Questions and answers on a minibinder for a Helicobacter DUF3168 protein

The target is a DUF3168 domain-containing protein from unclassified Helicobacter.

Target sequence: MRISKLIQKFESIFKTLTPLSSPSLTQKGKYYVLEGVSKGQNQTFEADFKVLIAFNSLNKDMAAGLENLDLILQEIQNAQAPDSQTRIIFESLKLSSIHEGLFVYAIDLKMRIAQ

Starting binder, the first incumbent: MSIDDQVYDLHTRVLSAMINEDKEAERETIKAIEEFAKKHPDNSSIKSHAGHIPHLRRLAKNVRKLQQ

Folding the sequences together gives this model.
């Protein structure tokens, strides 16, 4: 399976996320990073995705950022088996960093695809 | 340790305590968050965190549901 098809599948499931194009996250937003792909038995693939939710610590931005986290967690719960061959597995939610008042939460996900 | 580092530490401790349902750690860390906010009344980050503790509990509950 080509990496581009893995990414297309992920984006079809999580339509509000933007691929992170810079190693430095400086703007609020909802992003994803593909961290690795491994091949299992029986044409199974496992992709490690990290979802990054970045927002400012100011009171109104904090509320909106936390609401975005709630919505993403709900999307993950609803998308755990989006089709017969795909599984989304939640691994963790952590505050990844604070940088000049920008809070960055990281959600670690696995996407397993049987071919 | 910078103010951001201390906010990071307190936030990660309280969220972890909430996810793990460690009520003693949660209570102790919330008290530390409130005391830190009083010491830094002009710091919007810690002040905003102290004001959103109920939302963090809801977030932690949603995390626990996903871990089941």
């Amino acid at each position: 399976m080509r990496i581009s098809k893995l990414i297309q599948k992920f984006e079809s499931i999580f339509k509000t996320l933007t691929p992170l194009s810079s190693p430095s996250l400086t703007q609020k937003g909802k992003y994803y990073v593909l961290e690795g792909v491994s091949k299992g038995q029986n044409q199974t693939f496992e992709a490690d995705f990290k979802v990054l939710i970045a927002f400012n610590s100011l009171n109104k931005d904090m509320a909106a950022g936390l609401e975005n986290l709630d919505l993403i967690l709900q999307e993950i719960q609803n998308a755990q088996a989006p089709d017969s061959q795909t599984r989304i597995i939640f691994e963790s939610l952590k505050l990844s960093s604070i940088h000049e008042g920008l809070f960055v939460y990281a959600i670690d996900l696995k996407m397993r695809i049987a071919q | 340790m910078s103010i951001d580092d201390q906010v990071y530490d307190l936030h990660t401790r309280v969220l972890s305590a909430m996810i793990n349902e460690d009520k003693e750690a949660e209570r102790e860390t919330i008290k530390a968050i409130e005391e830190f906010a009083k010491k830094h009344p002009d710091n919007s980050s810690i002040k905003s965190h102290a004001g959103h503790i109920p939302h963090l509990r809801r977030l932690a509950k949603n995390v626990r549901k996903l871990q089941q």

Every structure and every change in binding described here is computed by a model; none of it has been measured.

Q: The first mutant carries one swap in the binder's helix 3, His55→Tyr. Does it change predicted binding?

A: The predicted effect is neutral, so the incumbent stays. His55 packs against the target's Leu66 and hydrogen-bonds to its Asp70. Tyr55 gives up that hydrogen bond but spreads over Ala63, Leu66 and Glu67. The wider aromatic contact may roughly offset the lost polar one.

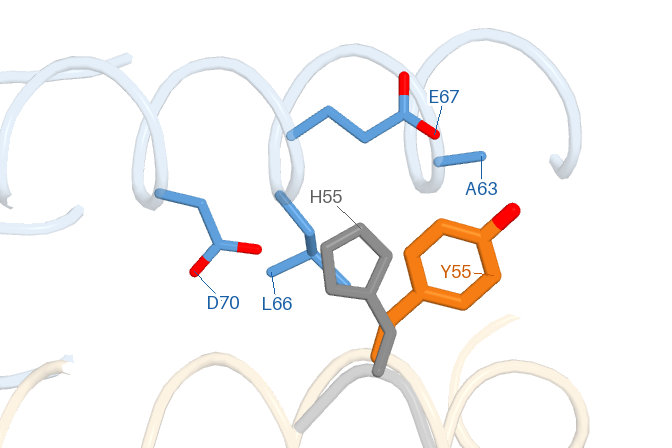
His55→Tyr in close-up, with the old side chain gray, the new one orange, and the target's Ala63, Leu66, Glu67 and Asp70 blue. Here and below, any dashes link polar atoms that lie close in one sampled model; the description keeps to bonds found in a majority of the models.

Q: The next mutant combines Thr12→Tyr in helix 1 with Ser45→Leu, His49→Gly and His55→Phe in helix 3. How does it compare?

A: It is disfavored by the calculation, and the incumbent stays. Leu45 trades a hydrogen bond with the target's Ser57 for packing on Ile98 and Phe103. Phe55 rests on Ala63 and Leu66 but cannot replace the hydrogen bond to Asp70. Gly49 has no side chain to reach the target, and Tyr12 only grazes Lys94 and Leu95. Lost polar contacts may outweigh the added greasy ones, though no single swap can be blamed.

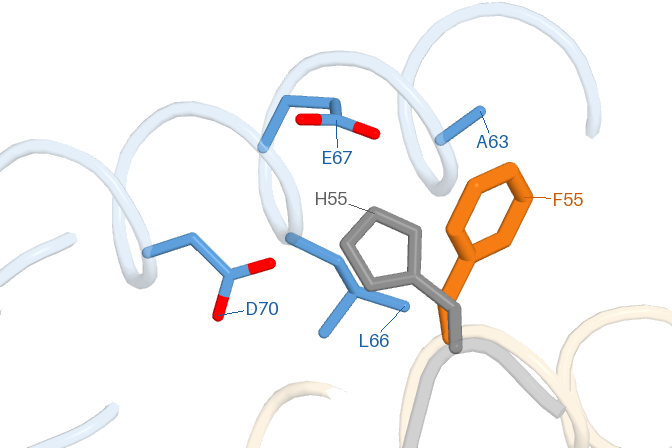
His55→Phe in close-up, with the target's Ala63, Leu66, Glu67 and Asp70.

Q: Now Thr12→Met and Ile19→Phe in helix 1 are joined by Leu59→Tyr and Lys65→Val in helix 3. What does the model make of them?

A: This mutant is predicted to weaken binding by a large margin; the incumbent is kept. Before the swaps, Leu59 packs on the target's Leu69, Leu73 and Leu93, while the other three positions touch it only lightly. Afterwards the model cannot settle on a reliable placement, so no new contacts can be read. The bulkier, more polar Tyr59 may fit poorly among those leucines, but the swaps are not separated.

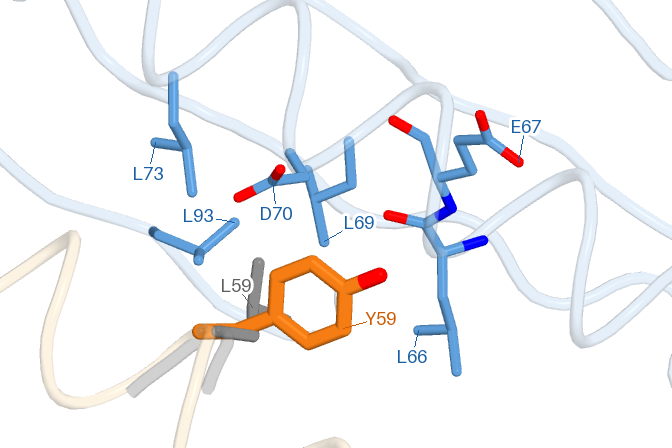
Leu59→Tyr in close-up, with the target's Leu66, Glu67, Leu69, Asp70, Leu73 and Leu93.

Q: Another mutant of the starting binder has Val7→Thr and Tyr8→Lys in helix 1, plus Leu59→Ile in helix 3. Is it an improvement?

A: The predicted effect is positive, and this mutant becomes the incumbent. Thr7 still packs on the target's Ile98. Lys8 keeps its packing on Leu95 and exchanges a hydrogen bond to that residue's backbone for one to the backbone of Ser96. Ile59 keeps Leu69 but loses Leu73 and Leu93. Nearby, Ser44 now hydrogen-bonds to Ser57. The contacts do not show which swap helps.

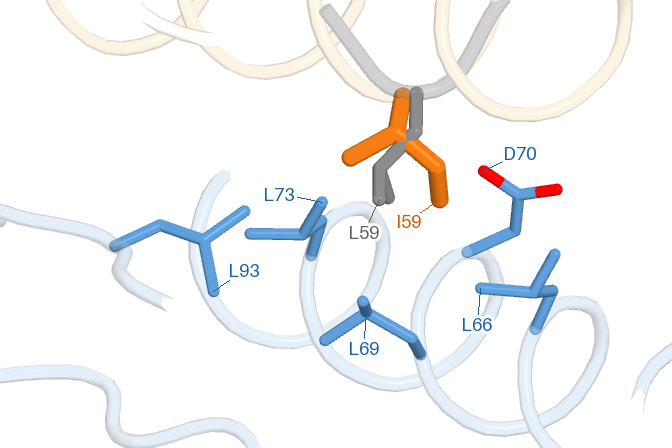
Leu59→Ile in close-up, with the target's Leu66, Leu69, Asp70, Leu73 and Leu93.

Q: On that new incumbent, a single helix 1 swap is made: His11→Leu. What follows?

A: It is predicted to strengthen binding, so His11→Leu is carried forward. His11 packs on the target's Leu95 and Tyr105 and hydrogen-bonds to Tyr105; Leu11 keeps only the packing on Leu95. Meanwhile the binder's His49 picks up a hydrogen bond to Tyr105, and His55 loses its bond to Asp70. These exchanges do not plainly explain the gain.

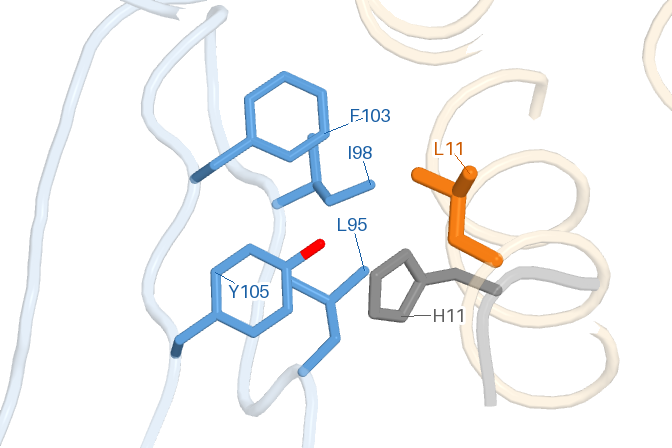
His11→Leu in close-up, with the target's Leu95, Ile98, Phe103 and Tyr105.

Q: Four helix 3 swaps come next: Ser44→Phe, Ser48→Asp, Arg58→Glu and Gln67→Met. Does the interface accept them?

A: The calculation disfavors the set, and the incumbent stays. Ser44 and Ser48 both hydrogen-bond to the target's Ser57, but Phe44 finds no steady partner and Asp48 only brushes Ser57 and Met62. Met67 still packs on Phe90. Arg58 forms a salt bridge with Asp70, which Glu58 cannot do because both are negative; that is a likely part of the loss, not a proven cause.

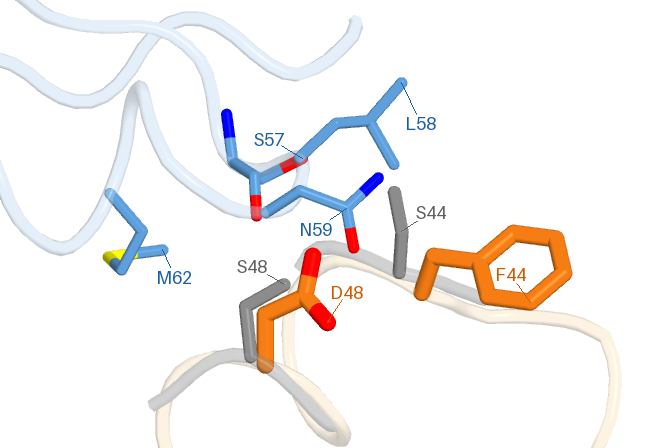
Ser48→Asp and Ser44→Phe in close-up, with the target's Ser57, Leu58, Asn59 and Met62.

Q: What if only Gly51, in helix 3, is replaced, as Gly51→Leu?

A: Predicted binding is essentially unchanged, and the incumbent remains. Gly51 makes no steady contact, and Leu51 merely grazes the target's Asn59. The salt bridge between the binder's Arg58 and Asp70 disappears from the model. So light a new contact gives little reason to expect a gain.

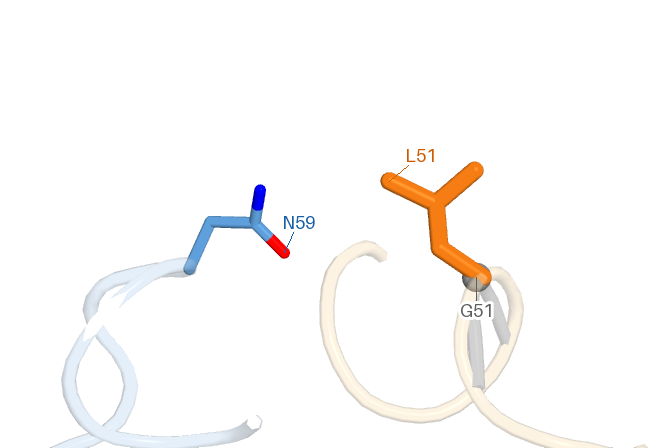
Gly51→Leu in close-up, with the target's Asn59.

Q: One mutant pairs Leu11→Ala in helix 1 with Ser45→Gly and Leu66→Gln in helix 3. Where does it land?

A: Well below the incumbent, which is retained: the predicted effect is strongly negative. Ala11 still packs on the target's Leu95, while Gly45 loses firm packing on Phe103. Leu66 sits against Leu73, Ile76, Gln77 and Phe90. Gln66 holds on to Gln77 and Phe90 and gains hydrogen bonds to the backbone of Leu73 and Gln77. Placing a polar side chain in this largely greasy pocket may be costly, although the swaps come together.

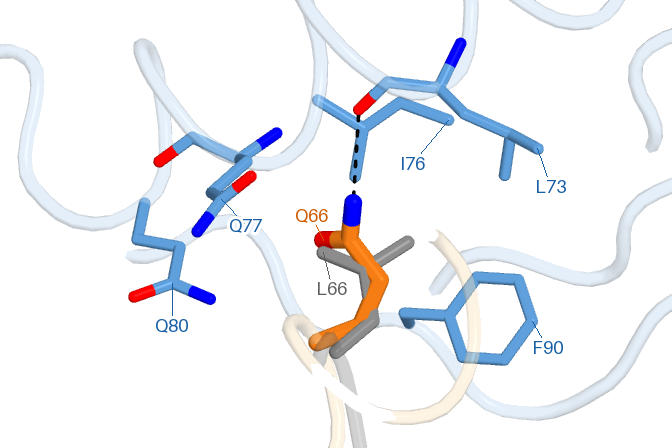
Leu66→Gln in close-up, with the target's Leu73, Ile76, Gln77, Gln80 and Phe90.

Q: Three more helix 3 swaps are made together: His52→Ile, Leu56→Ile and Val63→Phe. Do they help?

A: They are predicted to weaken binding, and the incumbent holds. Ile52 keeps the target's Met62 and Leu66 but loses Ala63. Ile56 still touches Leu66 lightly but no longer Tyr105. Phe63 keeps Phe90 and Leu93 but drops Leu73. The bulkier Phe63 may fit less well, but the mutant cannot isolate its effect.

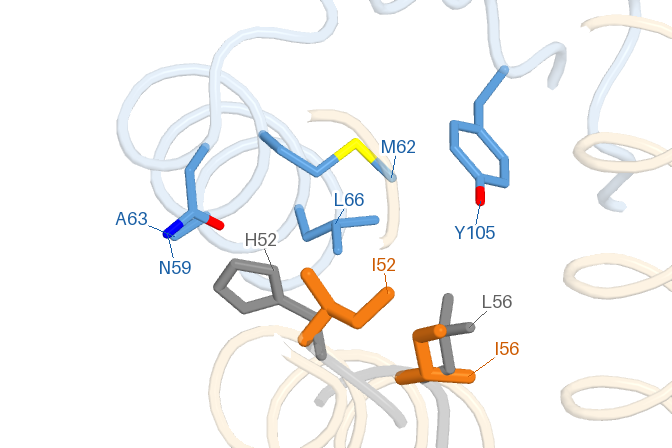
His52→Ile and Leu56→Ile in close-up, with the target's Asn59, Met62, Ala63, Leu66 and Tyr105.

Q: How does the model treat Leu11→Glu and Thr12→Ile in helix 1 together with Asn62→Asp and Leu66→Lys in helix 3?

A: It strongly disfavors them, leaving the incumbent in place. Leu11 had packed on the target's Leu95, Asn62 had bonded to Asp70 and packed on Leu73, and Leu66 had filled the pocket around Leu73, Ile76, Gln77 and Phe90. No dependable placement emerges for the mutant, so its contacts are unknown. A charged Lys66 would probably suit that pocket poorly.

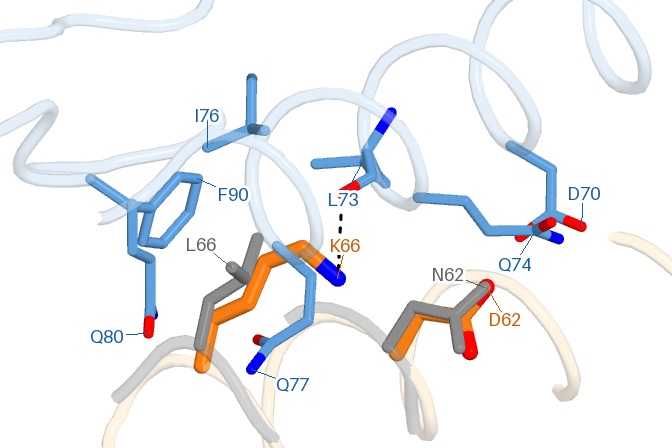
Leu66→Lys and Asn62→Asp in close-up, with the target's Asp70, Leu73, Gln74, Ile76, Gln77, Gln80 and Phe90.

Q: Asp4→Lys in helix 1 is tried with Leu56→Thr and Ile59→Val in helix 3. Better or worse?

A: Worse than the incumbent, which stays: the predicted effect is negative. Lys4 replaces packing on the target's Ile98 with a hydrogen bond to its backbone. Thr56 loses a light touch on Tyr105. Ile59 packs on Leu66, Leu69 and Asp70, whereas Val59 keeps only Leu69. The smaller Val59 may leave that surface less well covered, but its share of the loss is unknown.

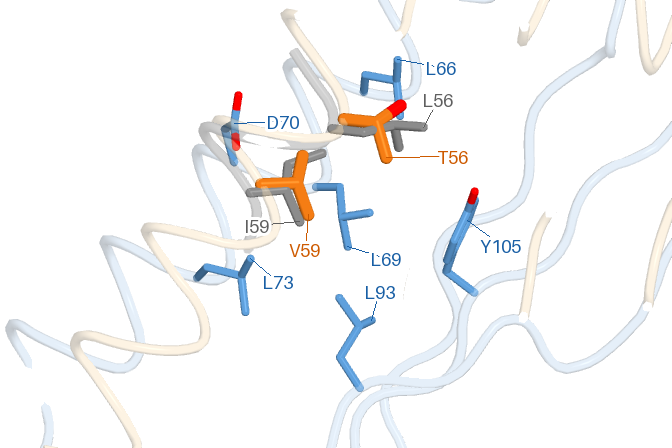
Ile59→Val and Leu56→Thr in close-up, with the target's Leu66, Leu69, Asp70, Leu73, Leu93 and Tyr105.

Q: Consider His55→Arg, Arg58→Met and Gln67→Asn, all in helix 3. What is the verdict?

A: The calculation finds no meaningful difference, and the incumbent is kept. Arg55 still packs on the target's Leu66 and Glu67 and now forms a salt bridge with Asp70. Met58 gives up the one Arg58 made there, and Asn67 only skims Phe90. Moving the positive charge from position 58 to 55 may preserve the pairing with Asp70, which would fit the level result.

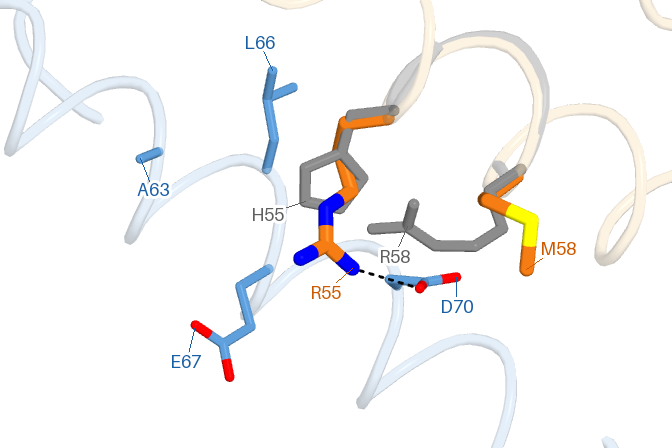
His55→Arg and Arg58→Met in close-up, with the target's Ala63, Leu66, Glu67 and Asp70.

Q: Leu66→Glu in helix 3 is now tested alone. What does it show?

A: This swap is predicted to weaken binding, so the incumbent keeps Leu66. Glu66 still packs on the target's Leu73, Ile76, Gln77 and Phe90, and even adds a hydrogen bond to the backbone of Gln77. The likely penalty is the placing of a negative charge among greasy neighbors, which the extra bond does not repay.

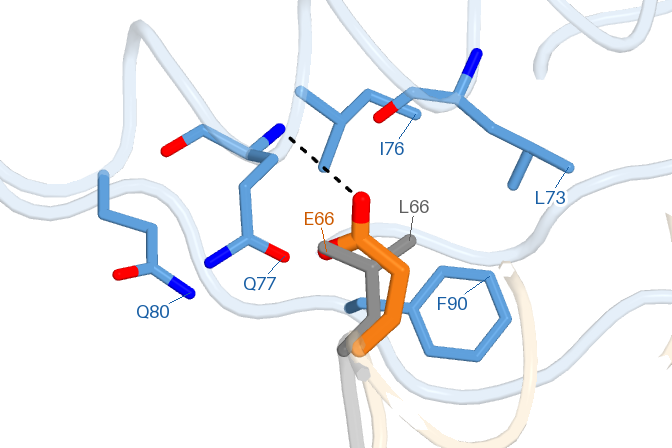
Leu66→Glu in close-up, with the target's Leu73, Ile76, Gln77, Gln80 and Phe90.

Q: What becomes of binding with Lys8→Asn in helix 1 and Ser45→Ile and His49→Asp in helix 3?

A: It is predicted to fall sharply, and the incumbent stays. Asn8 keeps its packing on the target's Leu95 and Ile98 but loses the hydrogen bond to the backbone of Ser96, perhaps because it is shorter than Lys. Ile45 no longer packs on Phe103. Asp49 loses Met62 and the hydrogen bond to Tyr105. The damage cannot be divided among the swaps.

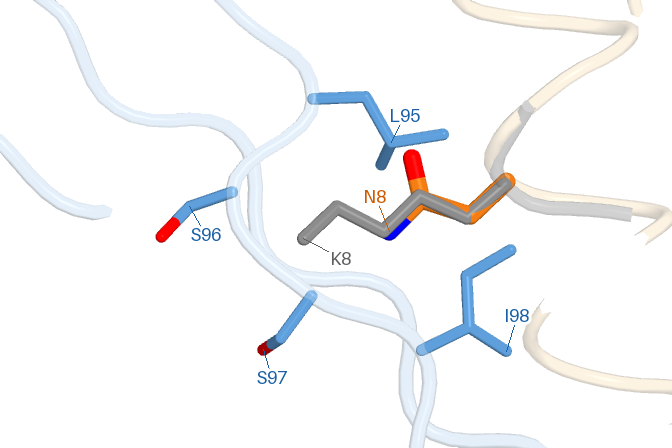
Lys8→Asn in close-up, with the target's Leu95, Ser96, Ser97 and Ile98.

Q: Helix 3 next receives Ser48→His, His49→Asp, Leu56→Ile and Val63→Pro. Does the model favor the result?

A: No; it is strongly disfavored, and the incumbent remains. His48 keeps its hydrogen bond to the backbone of the target's Ser57 but swaps Met62 for Leu58. Asp49 retains Phe103 but not Met62 or Tyr105. Ile56 barely meets Tyr105, and Pro63 keeps Phe90 and Leu93 but not Leu73. Proline tends to disrupt helices, a plausible contributor, though not an isolated one.

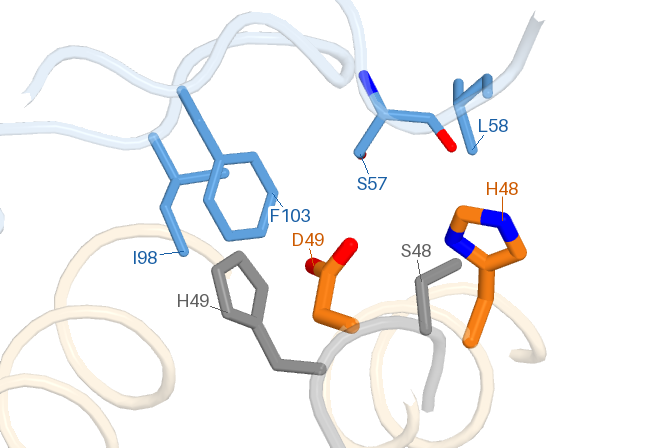
His49→Asp and Ser48→His in close-up, with the old binder laid onto the new pose and the target's Ser57, Leu58, Ile98 and Phe103.

Q: Can a lone aromatic swap in helix 3, Lys65→Phe, shift the prediction?

A: Hardly: it ranks level with the incumbent, which stays. Lys65 only skims the target's Gln77, while Phe65 packs on it. Elsewhere, the binder's His55 gains a hydrogen bond to Asp70 and Val63 loses Leu73. Gains and losses may simply balance.

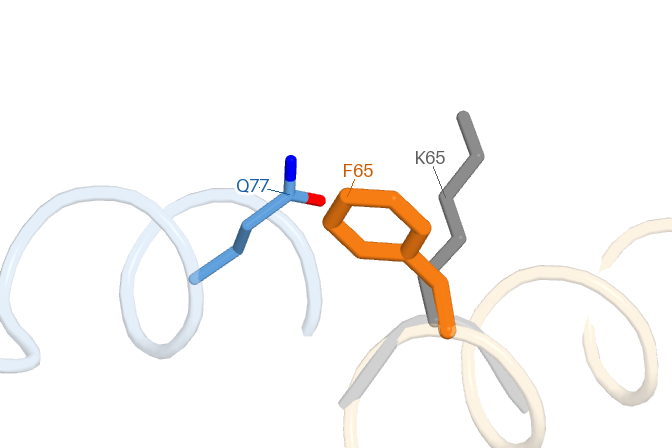
Lys65→Phe in close-up, with the target's Gln77.

Q: Finally, Leu11→Asp in helix 1 is combined with Gly51→Leu, Arg58→Lys and Asn62→Ser in helix 3. How does this mutant fare?

A: It is favored by the calculation and becomes the new incumbent. Asp11 keeps the target's Leu95 and adds packing and a hydrogen bond to Tyr105. Leu51 just touches Asn59. Lys58 forms salt bridges with Glu67 and Asp70, where Arg58 pairs with Asp70 alone. Ser62 preserves the hydrogen bond to Asp70 and the packing on Leu73. The added charge pairing may help, but the four swaps share the credit.

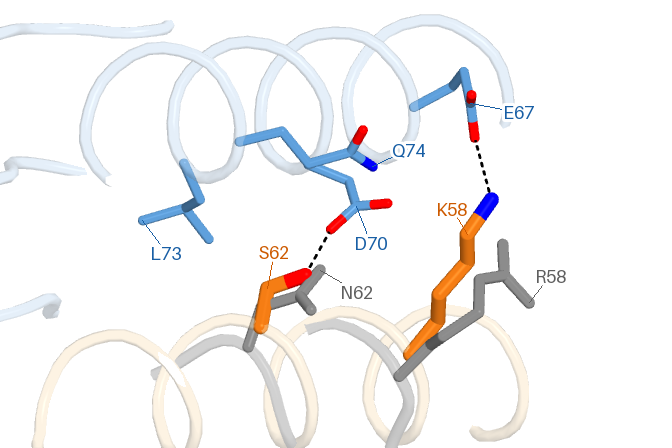
Asn62→Ser and Arg58→Lys in close-up, with the target's Glu67, Asp70, Leu73 and Gln74.

This last mutant is the best design overall, and its predicted binding is far stronger than that of the starting binder.

Final binder sequence: MSIDDQTKDLDTRVLSAMINEDKEAERETIKAIEEFAKKHPDNSSIKSHALHIPHLRKIAKSVRKLQQ

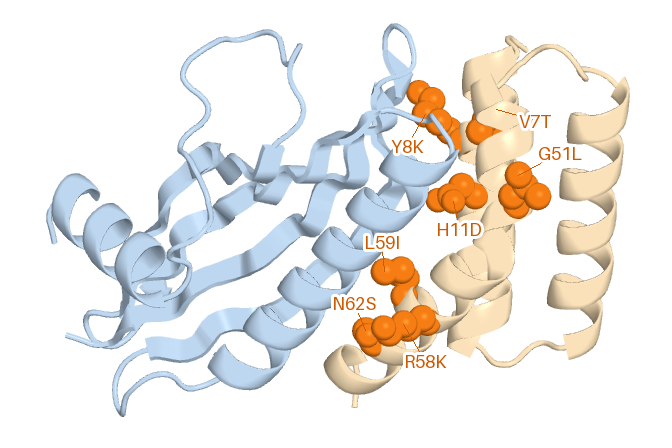
The whole final complex, with the target pale blue, the binder pale orange, and the side chains that differ from the start shown as orange spheres.

What does this target want from a binder? The predictions favor a greasy residue at binder position 66, facing the target's Leu73, Ile76, Gln77 and Phe90. Leu66 is the clearest case: Glu alone weakens predicted binding, and mutants containing Gln or Lys there do far worse. Nearby, Ile59 and Val63 cover more of the greasy surface; mutants with Tyr or Val at 59, or Phe or Pro at 63, lose ground, always alongside other swaps.

Beside that patch, the target's Glu67 and Asp70 suit a positive partner. Lys58 serves in the final design, and Arg55 can apparently stand in when position 58 is Met. Glu58 is best avoided, though it was tried only in company. Position 55 itself is tolerant: Tyr alone changes little.

At the other end of the interface, small polar Ser45 and Ser48 hydrogen-bond at Ser57, and His52 does so at Asn59 while packing nearby. Replacements at these positions appear only in losing combinations, as do Gly and Asp at 49, so keeping the originals is the cautious choice. In helix 1, Thr7 and Lys8 suit the strand around Leu95 to Ile98 as part of a favored set. Position 11 resists a simple rule: Leu alone improves on His, yet Asp belongs to the best design, while Ala and Glu appear in mutants that fall far behind.